# Antibody substitutions against a STAS domain-containing protein

The target is a STAS domain-containing protein from Planctomycetaceae.

Target sequence: MSTLQCTEPQTSLRVIELLSLPSEEIDAQFRQMEEVEIIDFGHVESVTSWFIASLAKSLLERTSSSPELQIVSTTDQVQRTLTACGLSEFIN

Starting antibody Fv, numbered sequentially along each chain: VH: QVQLVQSGAEVKKPGASVKVSCKASGYTFTSYFMHWVRQAPGQGLEWMGNILLFFGFANYAEKFKNRVTMTRDTSISTAYMELSRLRSDDTAVYYCARNNIDISLLYWGQGTLVTVSS VL: DIVMTQSPLSLPVTPGEPASISCRSSQNLDTRNGNKKLEWYLQKPGQSPQLLIYKASNRASGVPDRFSGSGSGTDFTLKISRVEAEDVGVYYCFQSRRKQKTFGQGTKVEIK

Structure prediction before any mutation:
Amino acid sequence: MSTLQCTEPQTSLRVIELLSLPSEEIDAQFRQMEEVEIIDFGHVESVTSWFIASLAKSLLERTSSSPELQIVSTTDQVQRTLTACGLSEFIN
Amino acid sequence: QVQLVQSGAEVKKPGASVKVSCKASGYTFTSYFMHWVRQAPGQGLEWMGNILLFFGFANYAEKFKNRVTMTRDTSISTAYMELSRLRSDDTAVYYCARNNIDISLLYWGQGTLVTVSS
Amino acid sequence: DIVMTQSPLSLPVTPGEPASISCRSSQNLDTRNGNKKLEWYLQKPGQSPQLLIYKASNRASGVPDRFSGSGSGTDFTLKISRVEAEDVGVYYCFQSRRKQKTFGQGTKVEIK
Repeated sequence: MSTLQCTEPQTSLRVIELLSLPSEEIDAQFRQMEEVEIIDFGHVESVTSWFIASLAKSLLERTSSSPELQIVSTTDQVQRTLTACGLSEFIN
Repeated sequence: QVQLVQSGAEVKKPGASVKVSCKASGYTFTSYFMHWVRQAPGQGLEWMGNILLFFGFANYAEKFKNRVTMTRDTSISTAYMELSRLRSDDTAVYYCARNNIDISLLYWGQGTLVTVSS
Repeated sequence: DIVMTQSPLSLPVTPGEPASISCRSSQNLDTRNGNKKLEWYLQKPGQSPQLLIYKASNRASGVPDRFSGSGSGTDFTLKISRVEAEDVGVYYCFQSRRKQKTFGQGTKVEIK
């Protein structure tokens, strides 16, 4: 599997797919998101505070070698939730 | 109307700990990061870390990570910074500062002088 | 950590004259969407610091238009078109591009 400069975002994480997983597996995915550039909230109407806490902890643990991360495709309700939790700077 | 009011000056001996408080008013406390910044006498500003107030998750400057703890009590809208194993070169004014979406250090507390002397 | 280097460190000025302060970062401060994670702060004598400029070039609310910021990448500049007595103090650049935030050393602006 080769990665090229012209390839679209090299890694994105689709939240709708995560929401079907057990919480332990969601945590594992977040611990492995060093190279994730996009957190995509497409088709997601709401999330639990636990989910946002797990995401927030992972965002804060990213190193300087991690690429810039953006949260995209948020509904107004998801945006309000992220904003209430202090994460609005990550929304694109 | 946004205000950050810090606890009063403290005098400590080397080896002790200090806990500075920062009480917030005029806004929804938990929707922000709180940063802590210090300034030794005659010196520049030094970033110590921040805390995501909703969850209490902190990120510490490497220099301080083994000696600093940042916490909050959301029921009284107050953030705390505790520095342990104090040395004379920890003598400084300690500031809290709150972010917004675009700005890291938008509102500042009045500062808390901590003097460490033997 | 990103090292932020200011020049000059001391800047005596005559009121009415322009002033210019340089800030260089050891790493690129631009984000993919074009934002620049560079801020300027002023600490007047005896006061807490206050925000002047965010995203390299945006003036904060209430900041006079004689202050302007510019730059991208690793090189940034703060300019004061006509220095007034109330502008004395220490100016700091600050990067928020990385998790480990850092200030420049400060530039002390004084009236001659």

All structures and outcomes here are computed rather than measured, so experiments might show different effects on binding.

## 1. Light p.Arg32Glu

With light p.Arg32Glu in place, the target is predicted to be engaged less well than by the starting antibody, our initial working design. Arg32, in CDR-L1, forms a salt bridge with target Glu37. Glutamate puts a negative charge beside that same carboxylate, probably turning attraction into repulsion. Arg32 stays.

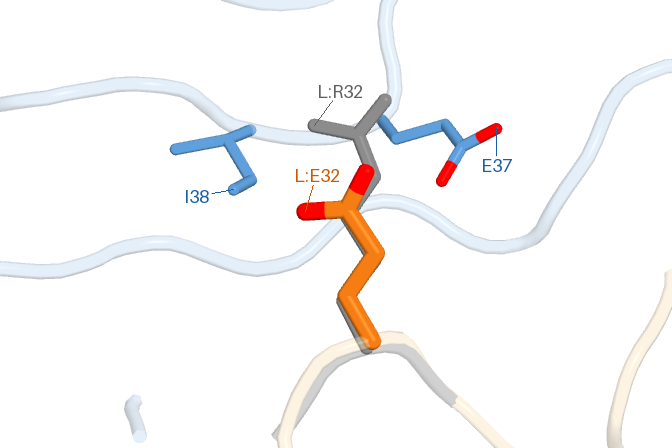
Light p.Arg32Glu near target Glu37 and Ile38, with the old binder overlaid on the new pose (old side chain gray, new orange, target residues blue). Only one of the repeated predictions is pictured each time, with dashes for its possible hydrogen bonds; only those that persist from model to model count as bonds in the text.

## 2. Heavy p.Leu52Tyr and light p.Arg98Tyr

Together, heavy p.Leu52Tyr and light p.Arg98Tyr appear to compromise predicted binding severely. Leu52, in CDR-H2, nestles against target Leu60, Gly86 and Leu87, while Arg98, in CDR-L3, hydrogen-bonds to the backbone of target Ser64. The variant cannot be placed reliably, so its contacts are unknown. Either ring could be responsible, and neither is kept.

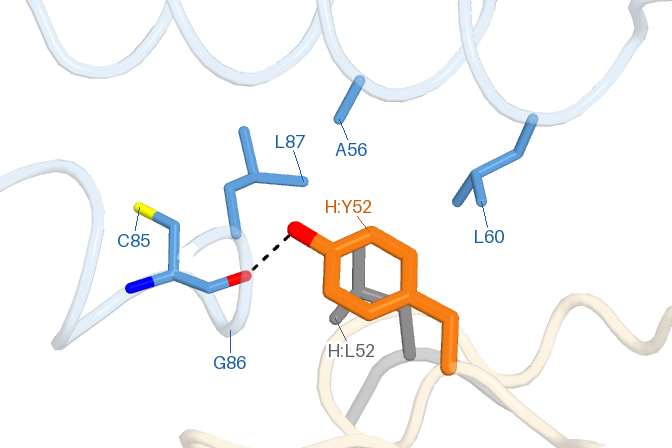
Heavy p.Leu52Tyr with target Leu60, Gly86 and Leu87.

## 3. Heavy p.Phe55Arg

In the heavy p.Phe55Arg variant, predicted recognition is far poorer than in the working design. Phe55, in CDR-H2, covers a nonpolar patch formed by target Ile52, Ala53, Ala56 and Cys85. No dependable binding geometry emerges with arginine, plausibly because a charged group is costly to bury there. Phe55 remains.

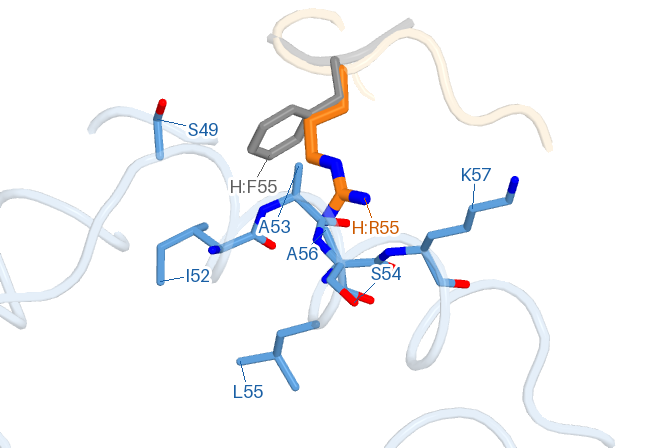
Heavy p.Phe55Arg overlaid on the earlier pose, near target Ile52, Ala53 and Ala56.

## 4. Heavy p.Phe33Ile and p.Ile101Arg

Heavy p.Phe33Ile and p.Ile101Arg leave the antibody about as sticky toward the target as before, by prediction. In CDR-H1, Phe33 rests on target Leu60, whereas isoleucine meets target Glu89 and Phe90. In CDR-H3, position 101 lies against target Ser88 with either side chain. Both substitutions may be neutral, or their effects may cancel. The working design is unchanged.

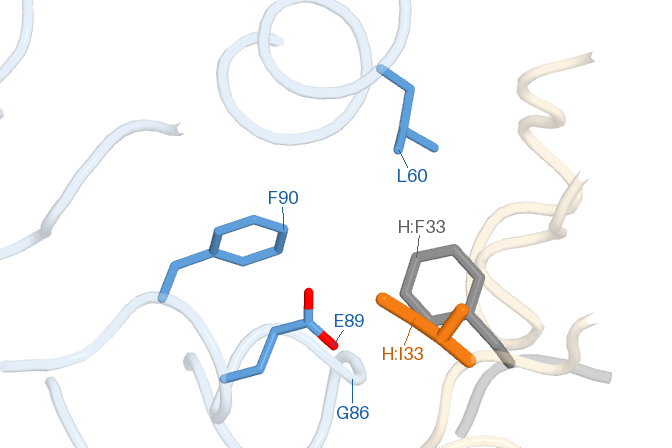
Heavy p.Phe33Ile with target Leu60, Glu89 and Phe90.

## 5. Heavy p.Leu52Val

With heavy p.Leu52Val in place, modelled engagement is far worse than for the working design, and the antibody's placement becomes uncertain. Valine is nonpolar too, but shorter and branched closer to the backbone, so it may fail to fill leucine's space among target Leu60, Gly86 and Leu87. This lone substitution suggests that shape matters here as well as hydrophobicity. Leu52 stays.

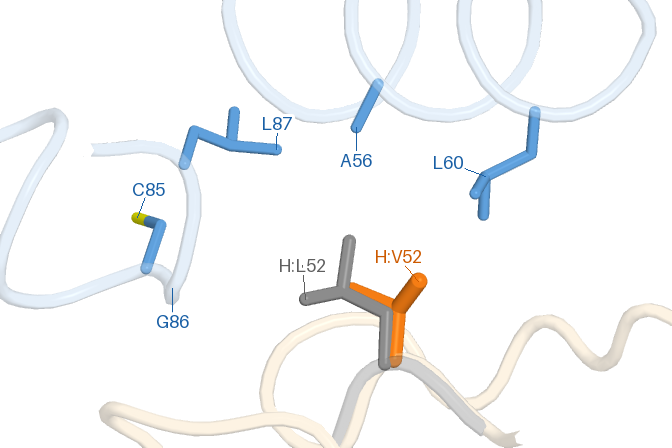
Heavy p.Leu52Val overlaid on the earlier pose, near target Leu60, Gly86 and Leu87.

## 6. Heavy p.Tyr32Ile and p.Phe54Tyr

Heavy p.Tyr32Ile and p.Phe54Tyr appear to weaken predicted binding greatly. Tyr32, in CDR-H1, only grazes target Gly86, while Phe54, in CDR-H2, leans on target Cys85. Losing a ring could disturb the first loop, or the added hydroxyl could suit Cys85 poorly. Without a trustworthy model of the complex, the contacts cannot tell us. Both substitutions are dropped.

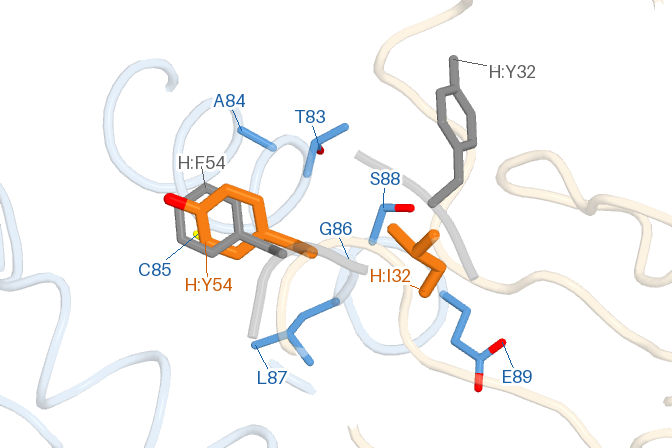
Heavy p.Tyr32Ile and p.Phe54Tyr near target Ala84, Cys85 and Gly86.

## 7. Light p.Asn35Lys and p.Arg97Gln

In the variant with light p.Asn35Lys and p.Arg97Gln, predicted recognition improves over the working design. Asn35, in CDR-L1, has no lasting target contact, but the longer lysine hydrogen-bonds to the backbone of target Ile91. In CDR-L3, Arg97 merely brushes target Glu68, whereas glutamine hydrogen-bonds to it. Light Lys37, itself unchanged, also gains a salt bridge with target Glu89.

These polar contacts plausibly explain the gain, although we cannot divide the credit. Both substitutions enter the working design.

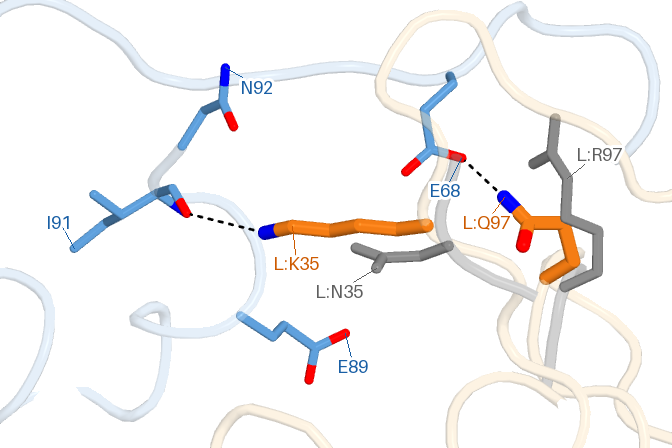
Light p.Asn35Lys and p.Arg97Gln with target Glu68, Glu89 and Ile91.

## 8. Heavy p.Phe57Trp

Heavy p.Phe57Trp is predicted to make the antibody much less sticky toward the target. Phe57, in CDR-H2, sits against target Ala56 and Lys57, and tryptophan extends this contact to Ala53 and Leu60 of the same helix. Light Lys99 regains a hydrogen bond to the backbone of target Leu60, but heavy Phe33 loses touch with that residue.

The larger ring may disturb its neighbours, though the contacts do not clearly explain so large a loss. Wider contact need not mean better fit, and Phe57 stays.

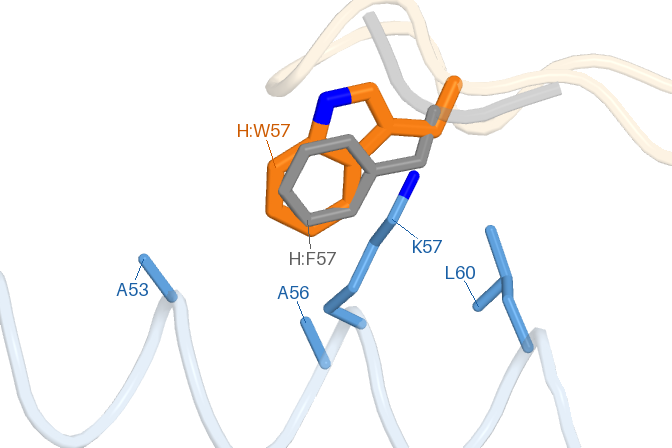
Heavy p.Phe57Trp with target Ala53, Ala56, Lys57 and Leu60.

## 9. Heavy p.Leu52Phe and p.Asn99Tyr

With heavy p.Leu52Phe and p.Asn99Tyr in place, predicted engagement is far worse, and no convincing arrangement is found. In the working design, Leu52 fits against target Leu60 and Gly86, and Asn99, in CDR-H3, hydrogen-bonds to target Glu89. The rings might crowd the first site or break the bond at the second. Neither is retained.

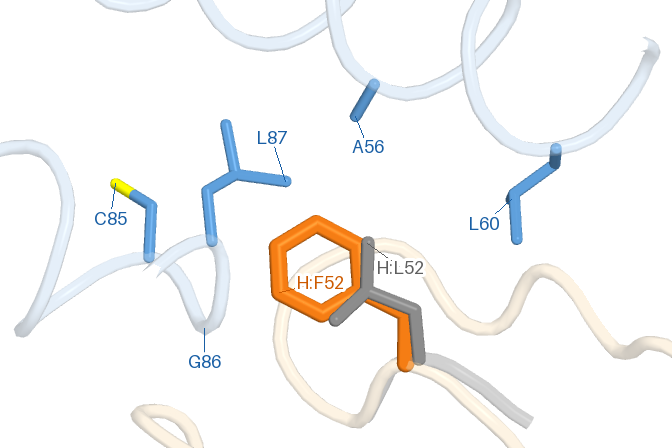
Heavy p.Leu52Phe with target Leu60, Gly86 and Leu87.

## 10. Heavy p.Phe55Tyr

Heavy p.Phe55Tyr appears to compromise computed binding. Tyrosine covers the same target residues as phenylalanine (Ile52, Ala53, Ala56 and Cys85), and light Lys99 picks up its bond to the backbone of target Leu60. The contacts therefore show no obvious defect. The hydroxyl may be unwelcome on a nonpolar patch, consistent with the heavier penalty for arginine. We keep Phe55.

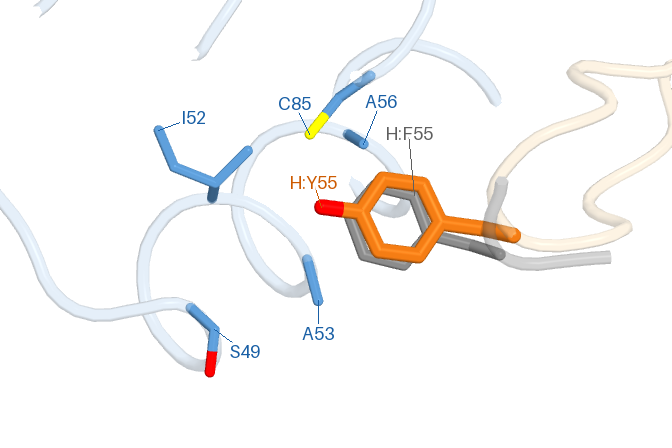
Heavy p.Phe55Tyr with target Ile52, Ala53, Ala56 and Cys85.

## 11. Heavy p.Phe57Arg and light p.Arg32Ser

In the variant with heavy p.Phe57Arg and light p.Arg32Ser, modelled recognition is far poorer. Arg57 gives up target Ala56 and lies along target Lys57 and Leu60, bringing like charges near each other. Ser32 loses the salt bridge to target Glu37 and only skims target Gln70. Either change could hurt, and a regained bond from light Lys99 to the backbone of target Leu60 does not compensate. The pair is discarded.

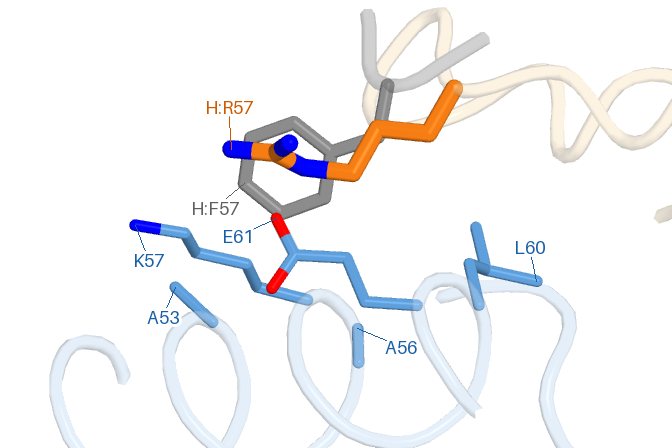
Heavy p.Phe57Arg with target Ala56, Lys57 and Leu60.

## 12. Heavy p.Thr30Ile and p.Phe57Leu

Heavy p.Thr30Ile and p.Phe57Leu render the antibody less sticky in the prediction. Thr30, in CDR-H1, lightly touches target Ala84, Cys85 and Gly86, while isoleucine grazes only Ala84. Leu57 retains target Ala56 and Lys57 and adds Leu60. A flat ring may suit this helix better than a branched chain, but the substitution at position 30 clouds that inference. Neither is carried forward.

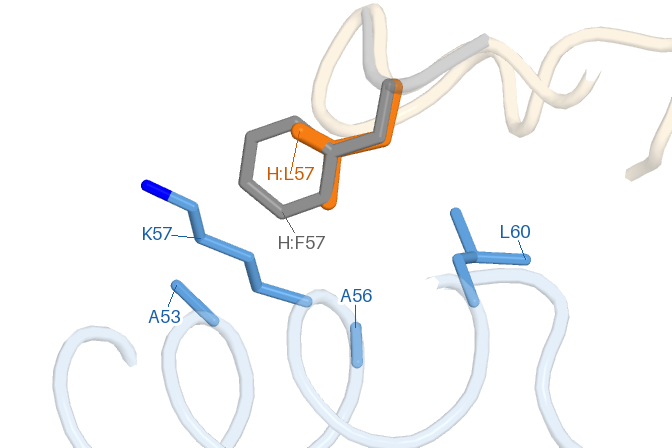
Heavy p.Phe57Leu with target Ala56, Lys57 and Leu60.

## 13. Heavy p.Leu52Met and p.Phe55Leu

With heavy p.Leu52Met and p.Phe55Leu in place, the target is expected to be engaged far less well, and the complex is poorly defined. Both replacements are nonpolar, yet they reshape the CDR-H2 surface that meets target Leu60 and Gly86 and the patch around target Ala56. A loss of close fit is plausible at either position. The working design stands.

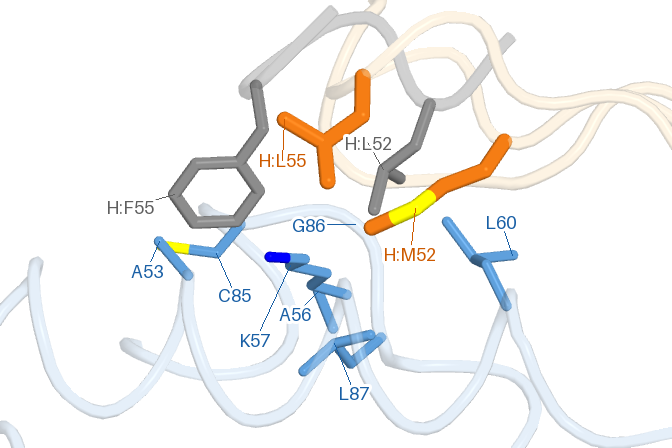
Heavy p.Leu52Met and p.Phe55Leu near target Ala56, Leu60, Cys85 and Gly86.

## 14. Heavy p.Thr30Met and p.Leu52Ser

Heavy p.Thr30Met and p.Leu52Ser appear to reduce predicted binding sharply, leaving no credible placement on the target. Thr30 makes only glancing contact around target Cys85, whereas Leu52 sits against target Leu60 and Gly86. Small, polar serine probably leaves a gap, in line with the valine result, although methionine may contribute. Both are set aside.

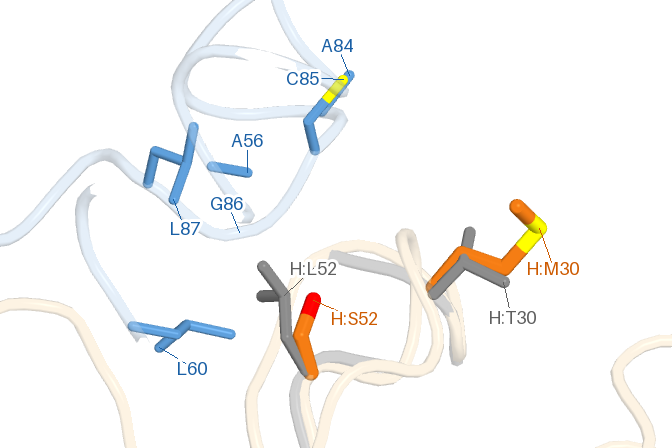
Heavy p.Thr30Met and p.Leu52Ser overlaid on the earlier pose, near target Leu60, Ala84 and Gly86.

## 15. Heavy p.Ile101Lys

In the heavy p.Ile101Lys variant, predicted recognition is better than in the working design. Isoleucine simply rests against target Ser88. Lysine keeps that contact and adds hydrogen bonds to the backbone of target Ser88 and Ile91, presumably because its flexible chain brings an amino group to the carbonyl oxygens.

Arginine showed no such bonds in step 4, albeit with another substitution present, so geometry may matter beyond charge. Lys101 joins the working design.

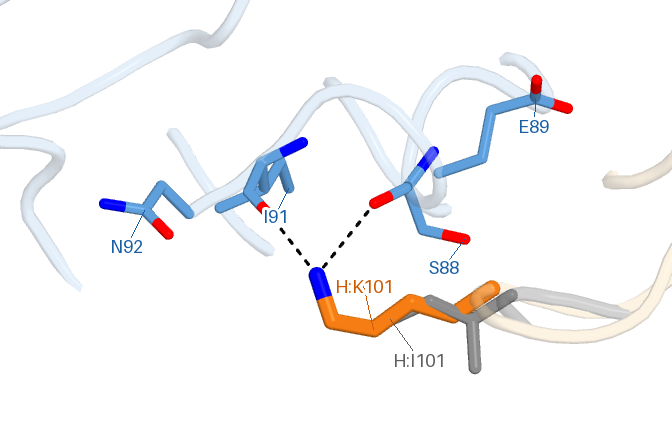
Heavy p.Ile101Lys with target Ser88 and Ile91.

## 16. Light p.Gln97Lys and p.Arg98Pro

Light p.Gln97Lys and p.Arg98Pro are predicted to make the antibody stickier toward the target. Position 97 trades its hydrogen bond to target Glu68 for contact with target Ser64. Arg98 by now only brushes Ser64, whereas Pro98 lies against target Thr63 and forms a backbone-to-backbone hydrogen bond with Ser64. Elsewhere, light Gln27 hydrogen-bonds to target Ser64, light Lys99 forms a salt bridge with target Glu61, and heavy Phe57 reaches target Ala53.

Proline may hold CDR-L3 in a shape that suits this target loop, but its effect cannot be separated from the lysine's. Both are kept.

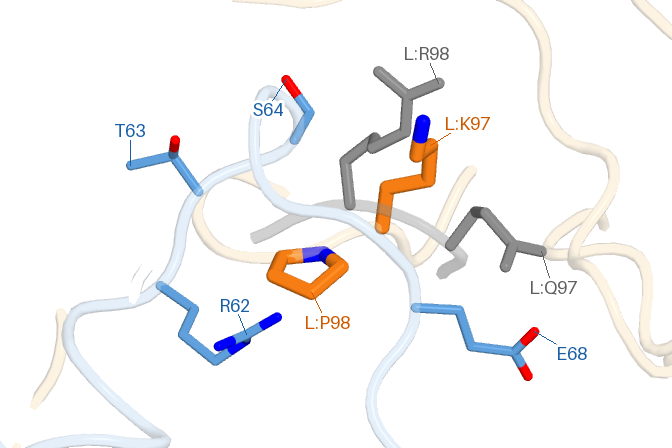
Light p.Gln97Lys and p.Arg98Pro with target Thr63, Ser64 and Glu68.

## The resulting design

The best design overall combines heavy p.Ile101Lys with light p.Asn35Lys, p.Arg97Lys and p.Arg98Pro. It is predicted to bind far better than the starting antibody, with a confidently modelled interface.

Final sequence: VH: QVQLVQSGAEVKKPGASVKVSCKASGYTFTSYFMHWVRQAPGQGLEWMGNILLFFGFANYAEKFKNRVTMTRDTSISTAYMELSRLRSDDTAVYYCARNNKDISLLYWGQGTLVTVSS VL: DIVMTQSPLSLPVTPGEPASISCRSSQNLDTRNGKKKLEWYLQKPGQSPQLLIYKASNRASGVPDRFSGSGSGTDFTLKISRVEAEDVGVYYCFQSKPKQKTFGQGTKVEIK

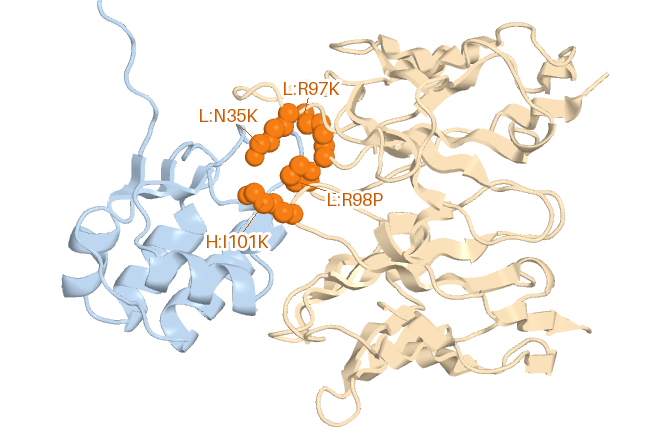
The final complex, with the target pale blue, the antibody pale orange and side chains that differ from the start as orange spheres.

## What this target wants

The predictions favor a closely fitted, nonpolar heavy-chain core. Leucine suits position 52, against target Leu60 and Gly86. Phenylalanine suits position 55, over target Ile52, Ala53, Ala56 and Cys85, and position 57, along target Ala53, Ala56 and Lys57. Heavy Phe33 on target Leu60, Phe54 on target Cys85 and Ser31 bonded to the backbone of target Ala84 complete this region.

Around the core, they favor positive charges and hydrogen bonds: heavy Lys101 at the backbone of target Ser88 and Ile91, light Arg32 at target Glu37, and light Lys99 at target Glu61. Light Lys97 with Pro98 suits the target loop at Thr63 and Ser64. Light Lys35 is supported only as part of a pair, and its hydrogen bond is not among the final design's main contacts.

The predictions argue against negative charge beside target Glu37, polar or charged groups at heavy 55, and tryptophan at heavy 57. Above all, they favor leaving heavy Leu52 alone: every variant that replaces it fares far worse, though only valine is tested by itself.